Biochemist: The target is a flagellar protein from Alcanivoracaceae: MTDATDARDGKAVSPERVLVAYELLLTRSLRMLASARAQDWDALVDEQTRYVMEVEWLARHEQSVALPLDAVERKAVLLARMLENEREVRACLTARRDELGQLLGTSMRQRELGRAYRPRRPLPVDIHPLFDPDKP

The starting minibinder is: MIEEITKFIVEKAKTKSAEEVAKEINKEYPEADDDDLALAVLQASEILGPGSELKMILIGRLILFYKVLKKN

Computed backbone of the complex, before any changes:
Amino acid sequence: MTDATDARDGKAVSPERVLVAYELLLTRSLRMLASARAQDWDALVDEQTRYVMEVEWLARHEQSVALPLDAVERKAVLLARMLENEREVRACLTARRDELGQLLGTSMRQRELGRAYRPRRPLPVDIHPLFDPDKP
Amino acid sequence: MIEEITKFIVEKAKTKSAEEVAKEINKEYPEADDDDLALAVLQASEILGPGSELKMILIGRLILFYKVLKKN
């Protein structure tokens, strides 16, 4: 039971390892962007799977690491670049969704069209012009 | 709706993977607007604080990803 030495690096997550993970994720995000722009959806799916696992690793380990100021600044730069790539990947996915909606013809995005004009009982039944049985 | 989805993300993301959270969001809120979903993810990121930004971005992307690409 080595109280001090046991805590030295048993978790083995260093600021440098965190930054390497961010740099690898930036590289994947660039590949994902290239795949999305080429409409290579199979390649995008493959990269996404790896990206997800690396993000989850960071989410579990990063909070236990105290990053020095220069590492915090580097991380911010990497995140900003990934956010730029994310915006473009998202735009590609949105365009793909719109394209699929057009191809299906039924457009699940009939959006509120039917909802806005689907009254339960819009018209009363005041349609008896022959309402007067003894009318002259 | 945005606040309800935000709370959903904050609670689920503490213990579940980004993939699980995104799939649950699409099941629970299948008709949620993409803009509302994006805002809810952003708000959840603010609540969860530093260290969660990348996971929240990923959740937002996975929500759209599963709607668009037929990943089984």

Structural biologist: All the structures and binding changes here are a computer model's predictions, not measurements.

Biochemist: The first design changes the binder's glutamate 53 to glutamine and leucine 64 to tyrosine, both in helix 4. What happens?

Structural biologist: Glu53 grazes the target's Leu79, and Leu64 rests against its Arg90 and Leu93. Predicted binding is weaker, and the model cannot place the binder with confidence. Tyrosine may be too bulky there, but either substitution could be responsible.

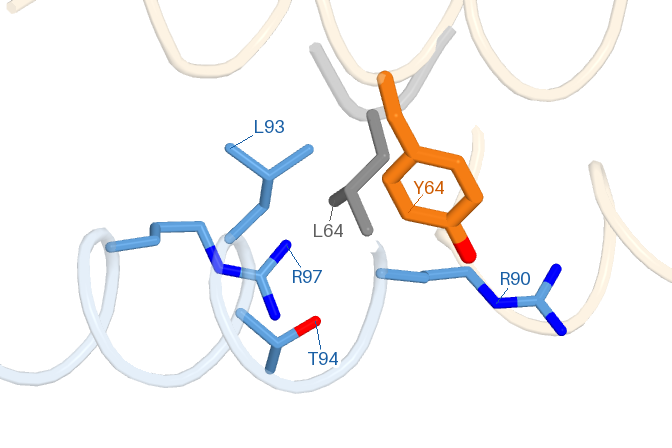
Leucine 64 to tyrosine, with the old side chain gray, the new one orange, and target Arg90, Leu93, Thr94 and Arg97 blue. Dashes in these pictures mark polar contacts in a single prediction; the discussion ignores those that don't recur across predictions.

Biochemist: What about aspartate 33 to serine, in a loop, with arginine 61 to lysine, in helix 4?

Structural biologist: Asp33 has no lasting contact. Arg61 touches target Met32 and Tyr51, hydrogen-bonds to Gln48 and forms a salt bridge with Glu86. Predicted affinity is essentially unchanged. Lysine keeps both polar links, which may explain the tolerance, but the baseline remains the starting sequence.

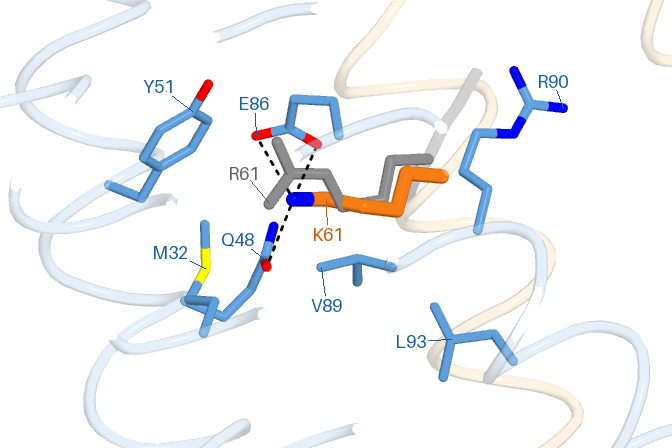
Arginine 61 to lysine, near target Met32, Gln48, Tyr51 and Glu86.

Biochemist: And valine 21 to isoleucine, in helix 2, with asparagine 72 to glutamine, at the C-terminus?

Structural biologist: Neither original residue consistently touches the target. The modelled interface improves, making this the baseline. The new side chains make no persistent contact either, but binder Gly60 gains a backbone hydrogen bond to target Arg90, Arg61 reaches Leu93, and Leu64 reaches Arg97. The effect may be indirect.

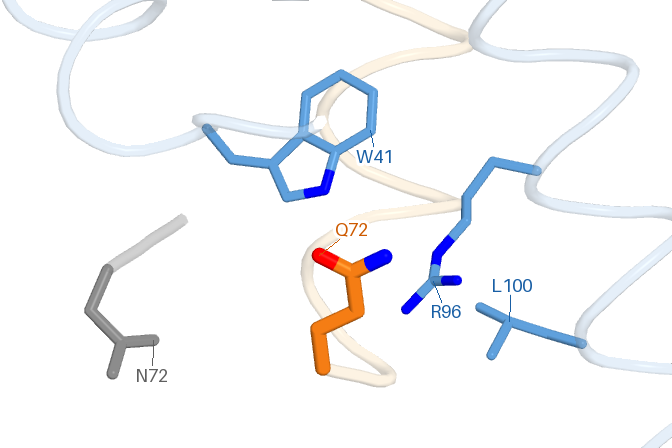
Asparagine 72 to glutamine, near target Trp41, Arg96 and Leu100.

Biochemist: How about isoleucine 57 to glutamate and leucine 62 to arginine?

Structural biologist: Both are in helix 4, Ile57 against target Leu83 and Glu86, Leu62 against Gln48. Predicted affinity falls sharply. Glu57 forms a salt bridge with target Arg90 and Arg62 still meets Gln48, while binder Gly60 loses its hydrogen bond. Shielding new charges from water may cost more than the bridge repays.

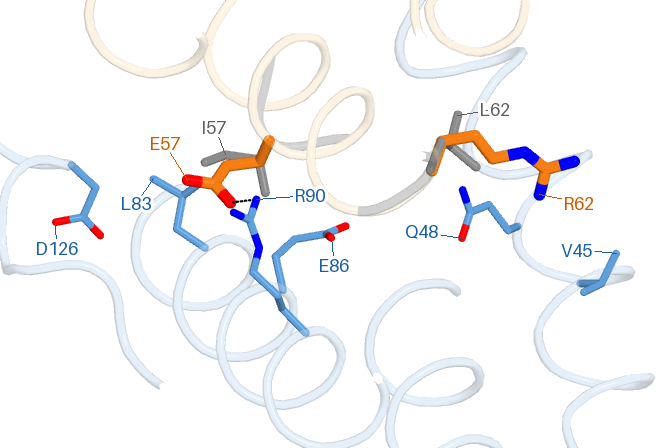
Isoleucine 57 to glutamate and leucine 62 to arginine, near target Gln48, Leu83, Glu86 and Arg90.

Biochemist: What of isoleucine 57 to alanine with leucine 64 to isoleucine?

Structural biologist: Ile57 lies against target Leu83 and Glu86, Leu64 against Arg90, Leu93 and Arg97. Predicted binding is much stronger, and this becomes the baseline. Ala57 keeps Glu86, Ile64 keeps Arg90 and Leu93, and binder Glu53 now meets Leu83, though Gly60's hydrogen bond goes. A smaller residue at 57 may let the helix settle better, but the credit cannot be divided.

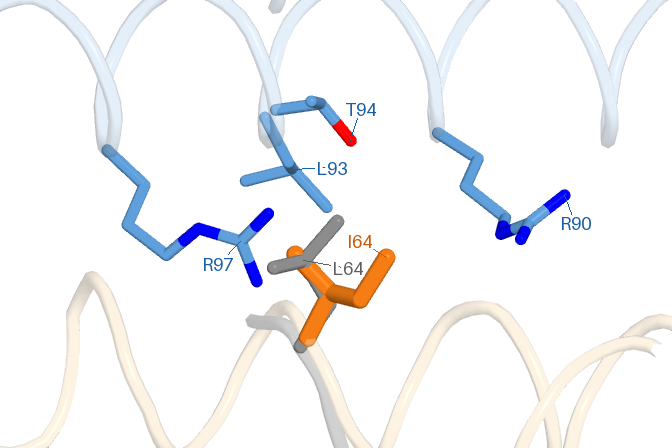
Leucine 64 to isoleucine, near target Arg90, Leu93, Thr94 and Arg97.

Biochemist: What does lysine 71 to leucine do?

Structural biologist: Lys71, at the end of helix 4, has no stable partner on the target. The design is superior by the score and is the new baseline. Leu71 nestles against target Arg97 and Leu100, probably extending the hydrophobic contact while removing a positive charge near that arginine.

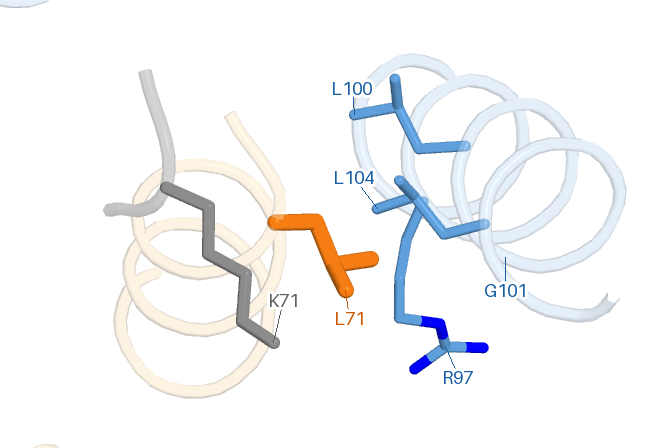
Lysine 71 to leucine, near target Arg97, Leu100 and Leu104.

Biochemist: And arginine 61 to lysine with phenylalanine 65 to tyrosine?

Structural biologist: In this baseline, Arg61 touches target Met32, Val89 and Leu93 besides bonding to Gln48 and Glu86. Phe65, a turn along, touches Val45 and Leu93. The design underperforms in silico. Tyr65 adds Leu44 and Gln48, but Lys61 loses Met32 and Leu93, binder Ile64 loses Arg90, and Leu71 loses Leu100. Packing seems to loosen along the helix.

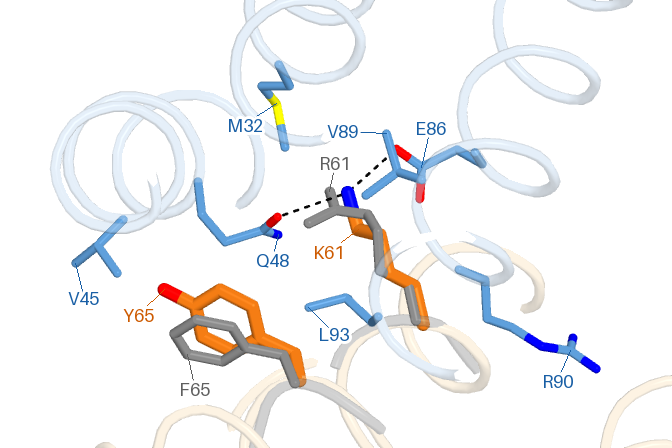
Arginine 61 to lysine and phenylalanine 65 to tyrosine, near target Met32, Val45, Gln48, Glu86 and Leu93.

Biochemist: What about alanine 18 to threonine, in helix 2?

Structural biologist: Ala18 hydrogen-bonds through its backbone to target Glu56. Predicted binding holds level, so the baseline stays. Threonine keeps that bond and adds another to Glu56, perhaps merely replacing one that water would supply.

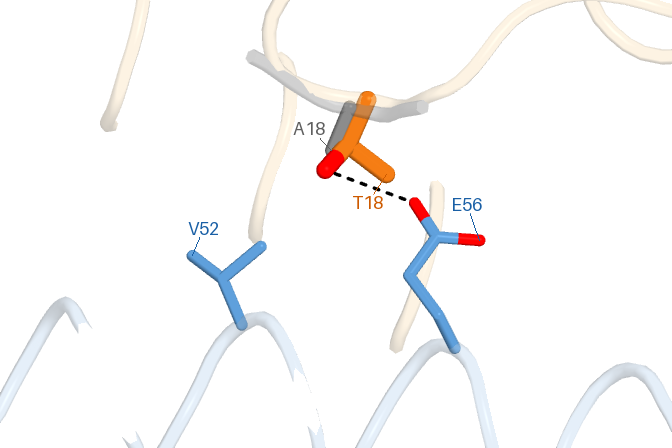
Alanine 18 to threonine, near target Val52 and Glu56.

Biochemist: How do leucine 58 to arginine and valine 68 to aspartate fare?

Structural biologist: Both sit in helix 4, Leu58 against target Tyr51, Val52 and Val55, and Val68 against Leu93 and Arg97. The modelled interface deteriorates greatly, and no reliable placement emerges. Both substitutions put charge against nonpolar surface, a likely cause, though their shares are unknown.

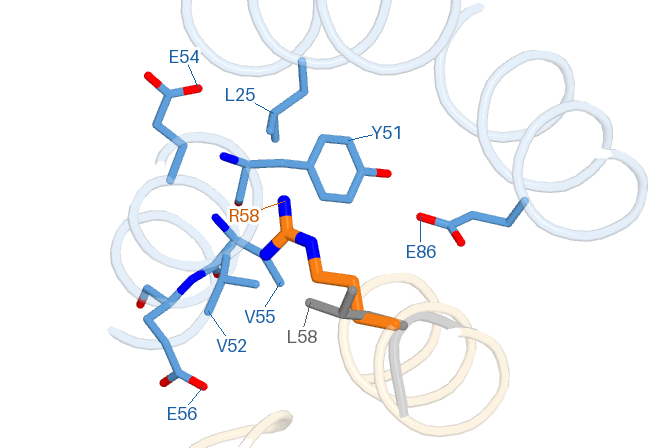
Leucine 58 to arginine, overlaid on the earlier pose near target Tyr51, Val52 and Val55.

Biochemist: And leucine 71 to phenylalanine?

Structural biologist: Leu71 contacts target Arg97 and Leu100. Predicted affinity falls. Phenylalanine finds no consistent contact, suggesting that this spot needs leucine's shape as well as its hydrophobicity.

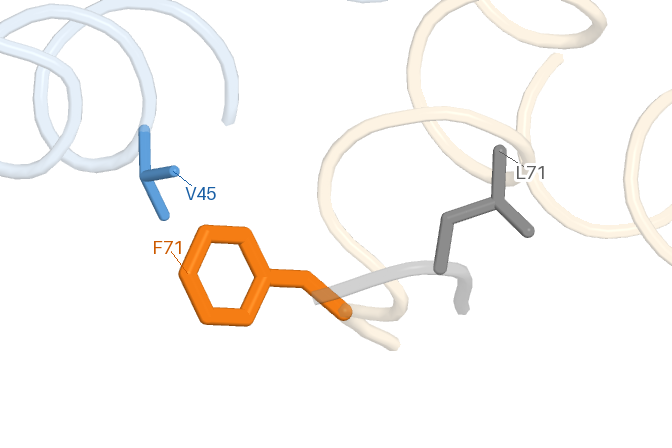
Leucine 71 to phenylalanine, with target Val45.

Biochemist: What does phenylalanine 65 to tyrosine do alone?

Structural biologist: Phe65 lies between target Val45 and Leu93. The design is inferior by the score. Tyr65 keeps Val45 but exchanges Leu93 for Gln48; its hydroxyl may suit this nonpolar patch poorly. This substitution could therefore account for the earlier decline alongside Lys61.

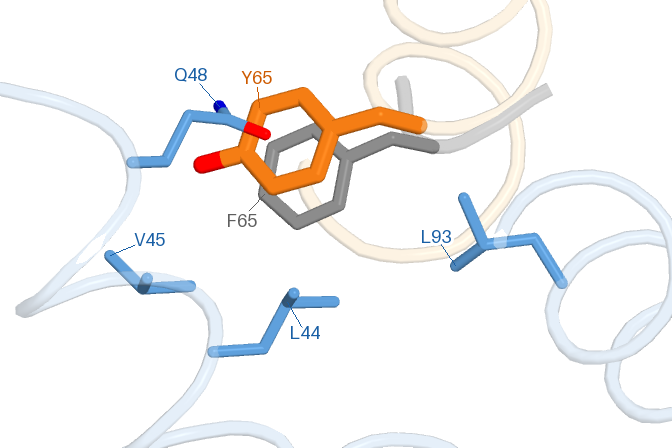
Phenylalanine 65 to tyrosine, near target Val45, Gln48 and Leu93.

Biochemist: How about leucine 58 to phenylalanine with arginine 61 to lysine?

Structural biologist: Leu58 covers target Tyr51, Val52 and Val55, while Arg61 links Gln48 and Glu86. Predicted binding weakens. Phe58 trades Val52 for Glu86, Lys61 loses Met32, and binder Lys55 loses its salt bridge to target Glu56. Since lysine was tolerated earlier, I suspect the ring, although that was on a different baseline.

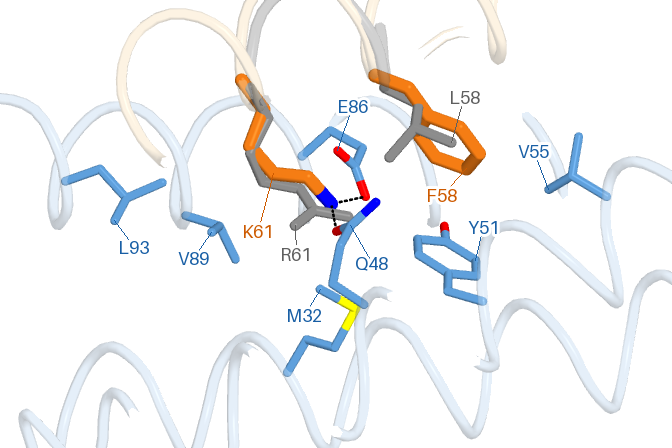
Leucine 58 to phenylalanine and arginine 61 to lysine, near target Gln48, Tyr51, Val55 and Glu86.

Biochemist: What of lysine 55 to serine and arginine 61 to asparagine?

Structural biologist: These helix 4 residues form salt bridges with target Glu56 and Glu86, respectively. The design underperforms badly in silico. Ser55 only brushes target Val55 and Ala59. Asn61 hydrogen-bonds to Arg90 and the Glu86 backbone but no longer reaches Gln48. Short, neutral side chains apparently cannot replace the charge pairs.

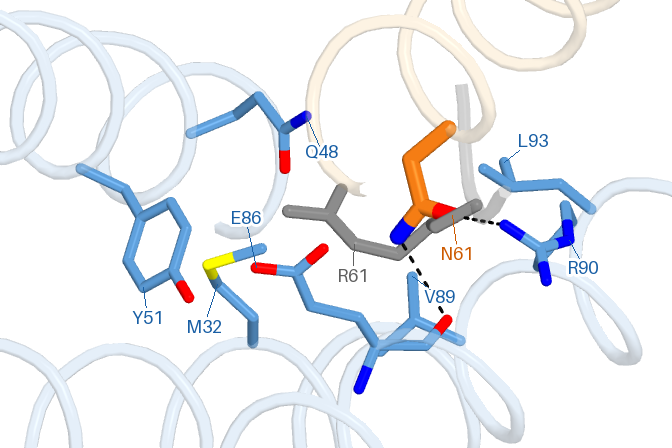
Arginine 61 to asparagine, near target Gln48, Glu86 and Arg90.

Biochemist: And aspartate 34 to histidine, in helix 3, with lysine 55 to asparagine?

Structural biologist: Asp34 pairs with target Arg97, and Lys55 with Glu56. The modelled interface deteriorates. His34 only skims Arg97, and Asn55 leans on target Val55. Both salt bridges vanish, and either loss might explain the result.

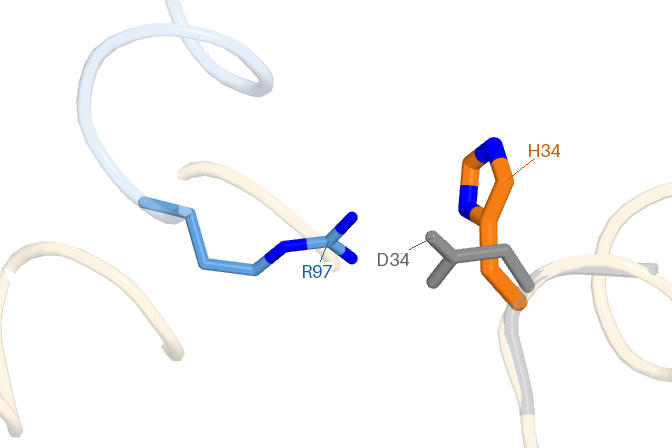
Aspartate 34 to histidine, near target Arg97.

Biochemist: What about glutamate 19 to glycine?

Structural biologist: Glu19, in helix 2, rests on target Val52. Predicted affinity is about the same, and the baseline stands. Glycine hardly reaches Val52, while binder Arg61 picks up Arg90. The glutamate side chain seems to contribute little.

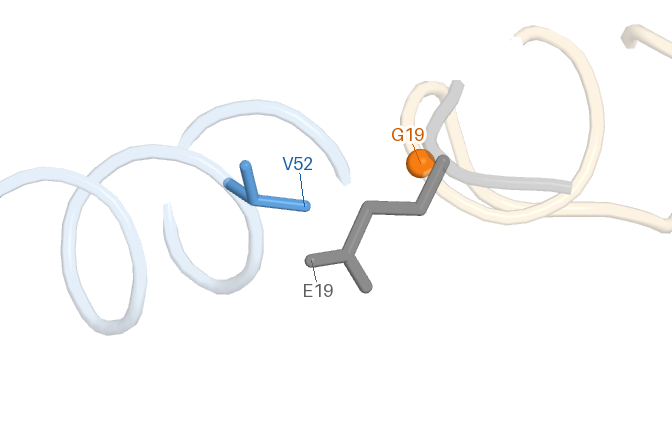
Glutamate 19 to glycine, near target Val52.

Biochemist: And glutamate 19 to glutamine with arginine 61 to histidine?

Structural biologist: Glu19 touches target Val52, and Arg61 bonds to Gln48 and Glu86. The result is inferior by the score. Gln19 keeps its contact. His61 hydrogen-bonds to both partners but, being mostly uncharged, makes no salt bridge. Since position 19 tolerates even glycine, histidine is the likelier cause.

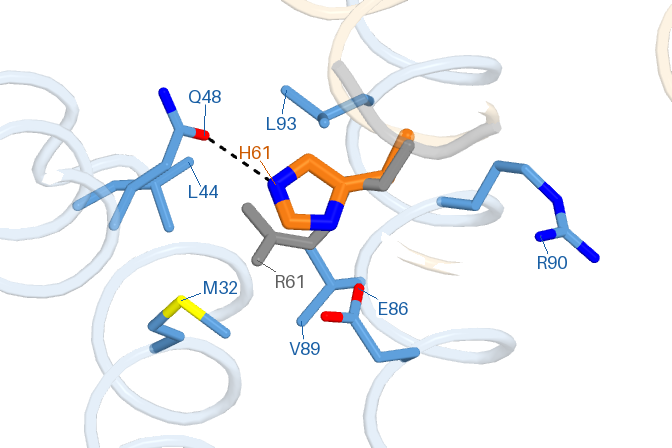
Arginine 61 to histidine, near target Met32, Gln48 and Glu86.

Biochemist: How do isoleucine 64 to arginine and leucine 71 to alanine fare?

Structural biologist: Ile64 contacts target Arg90 and Leu93, and Leu71 contacts Arg97 and Leu100. Predicted binding is far weaker. Arg64 hydrogen-bonds to target Thr94 but brings positive charge beside Arg90, while Ala71 loses leucine's contacts. Repulsion and lost packing may both contribute.

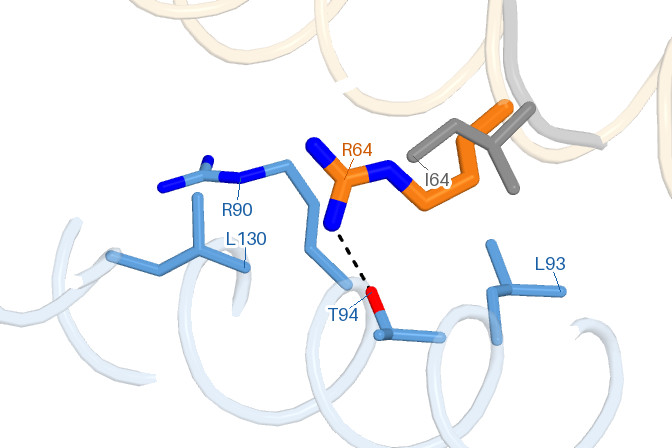
Isoleucine 64 to arginine, near target Arg90, Leu93 and Thr94.

Biochemist: What about leucine 58 to valine with arginine 61 to methionine?

Structural biologist: Leu58 meets target Tyr51, Val52 and Val55; Arg61 combines nonpolar contact with its bonds to Gln48 and Glu86. Predicted affinity drops. Val58 keeps the same neighbours, and Met61 still touches Met32 and Val89 but makes neither polar bond. That loss is a plausible cause, though the smaller valine may matter too.

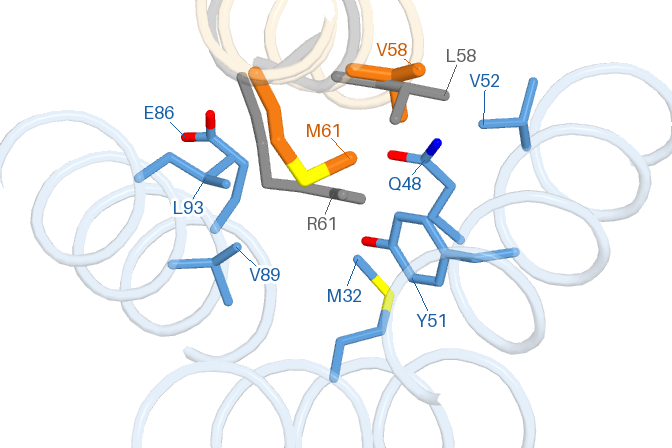
Leucine 58 to valine and arginine 61 to methionine, near target Gln48, Tyr51, Val52 and Glu86.

Biochemist: And alanine 57 to valine with phenylalanine 65 to leucine?

Structural biologist: Ala57 touches target Glu86, and Phe65 spans Val45 and Leu93. The modelled interface deteriorates markedly. Val57 adds Leu83, but Leu65 loses Val45, binder Glu53 loses Leu83, and Lys55 loses its salt bridge. Extra bulk at 57 may shift the helix, while leucine may underfill the ring's space.

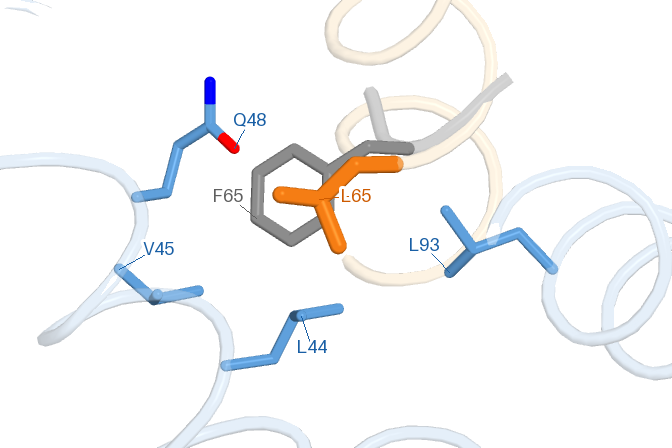
Phenylalanine 65 to leucine, near target Val45 and Leu93.

Biochemist: Which design comes out best overall?

Structural biologist: The one carrying valine 21 to isoleucine, isoleucine 57 to alanine, leucine 64 to isoleucine, lysine 71 to leucine and asparagine 72 to glutamine. Its interface is confidently modelled, and its predicted binding is far stronger than the starting design's: MIEEITKFIVEKAKTKSAEEIAKEINKEYPEADDDDLALAVLQASEILGPGSELKMALIGRLIIFYKVLKLQ

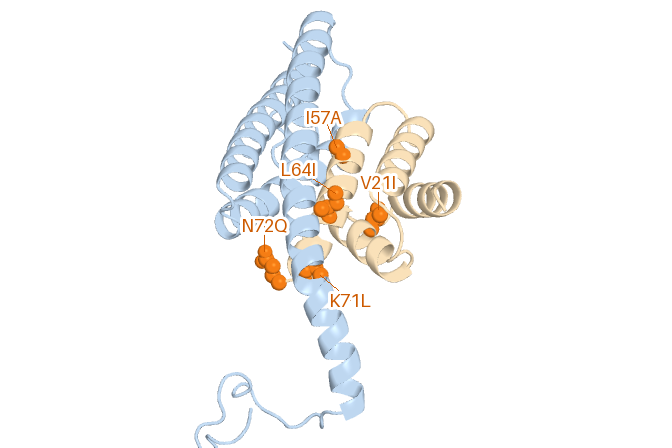
The final complex, with the target pale blue, the binder pale orange and the substituted side chains as orange spheres.

Biochemist: What does this target want from a binder?

Structural biologist: The predictions favor a helix with a closely fitted hydrophobic face. On binder helix 4, that means Leu54 and Leu58 around target Val55, a small Ala57, phenylalanine at 65 between Val45 and Leu93, Ile64 and Val68 against Leu93, and leucine at 71 against Arg97 and Leu100.

They also favor a long, positive side chain at 61 to link target Gln48 and Glu86, and keeping the salt bridges from binder Lys55 to Glu56 and Asp34 to Arg97. Binder positions 18 and 19 appear forgiving.

They disfavor new charges on the hydrophobic face, tyrosine at 65, phenylalanine at 71 and, less certainly, rings at 58 or 64. Only the preferences at 65 and 71 are supported by single substitutions; the others are inferred from contacts and paired changes.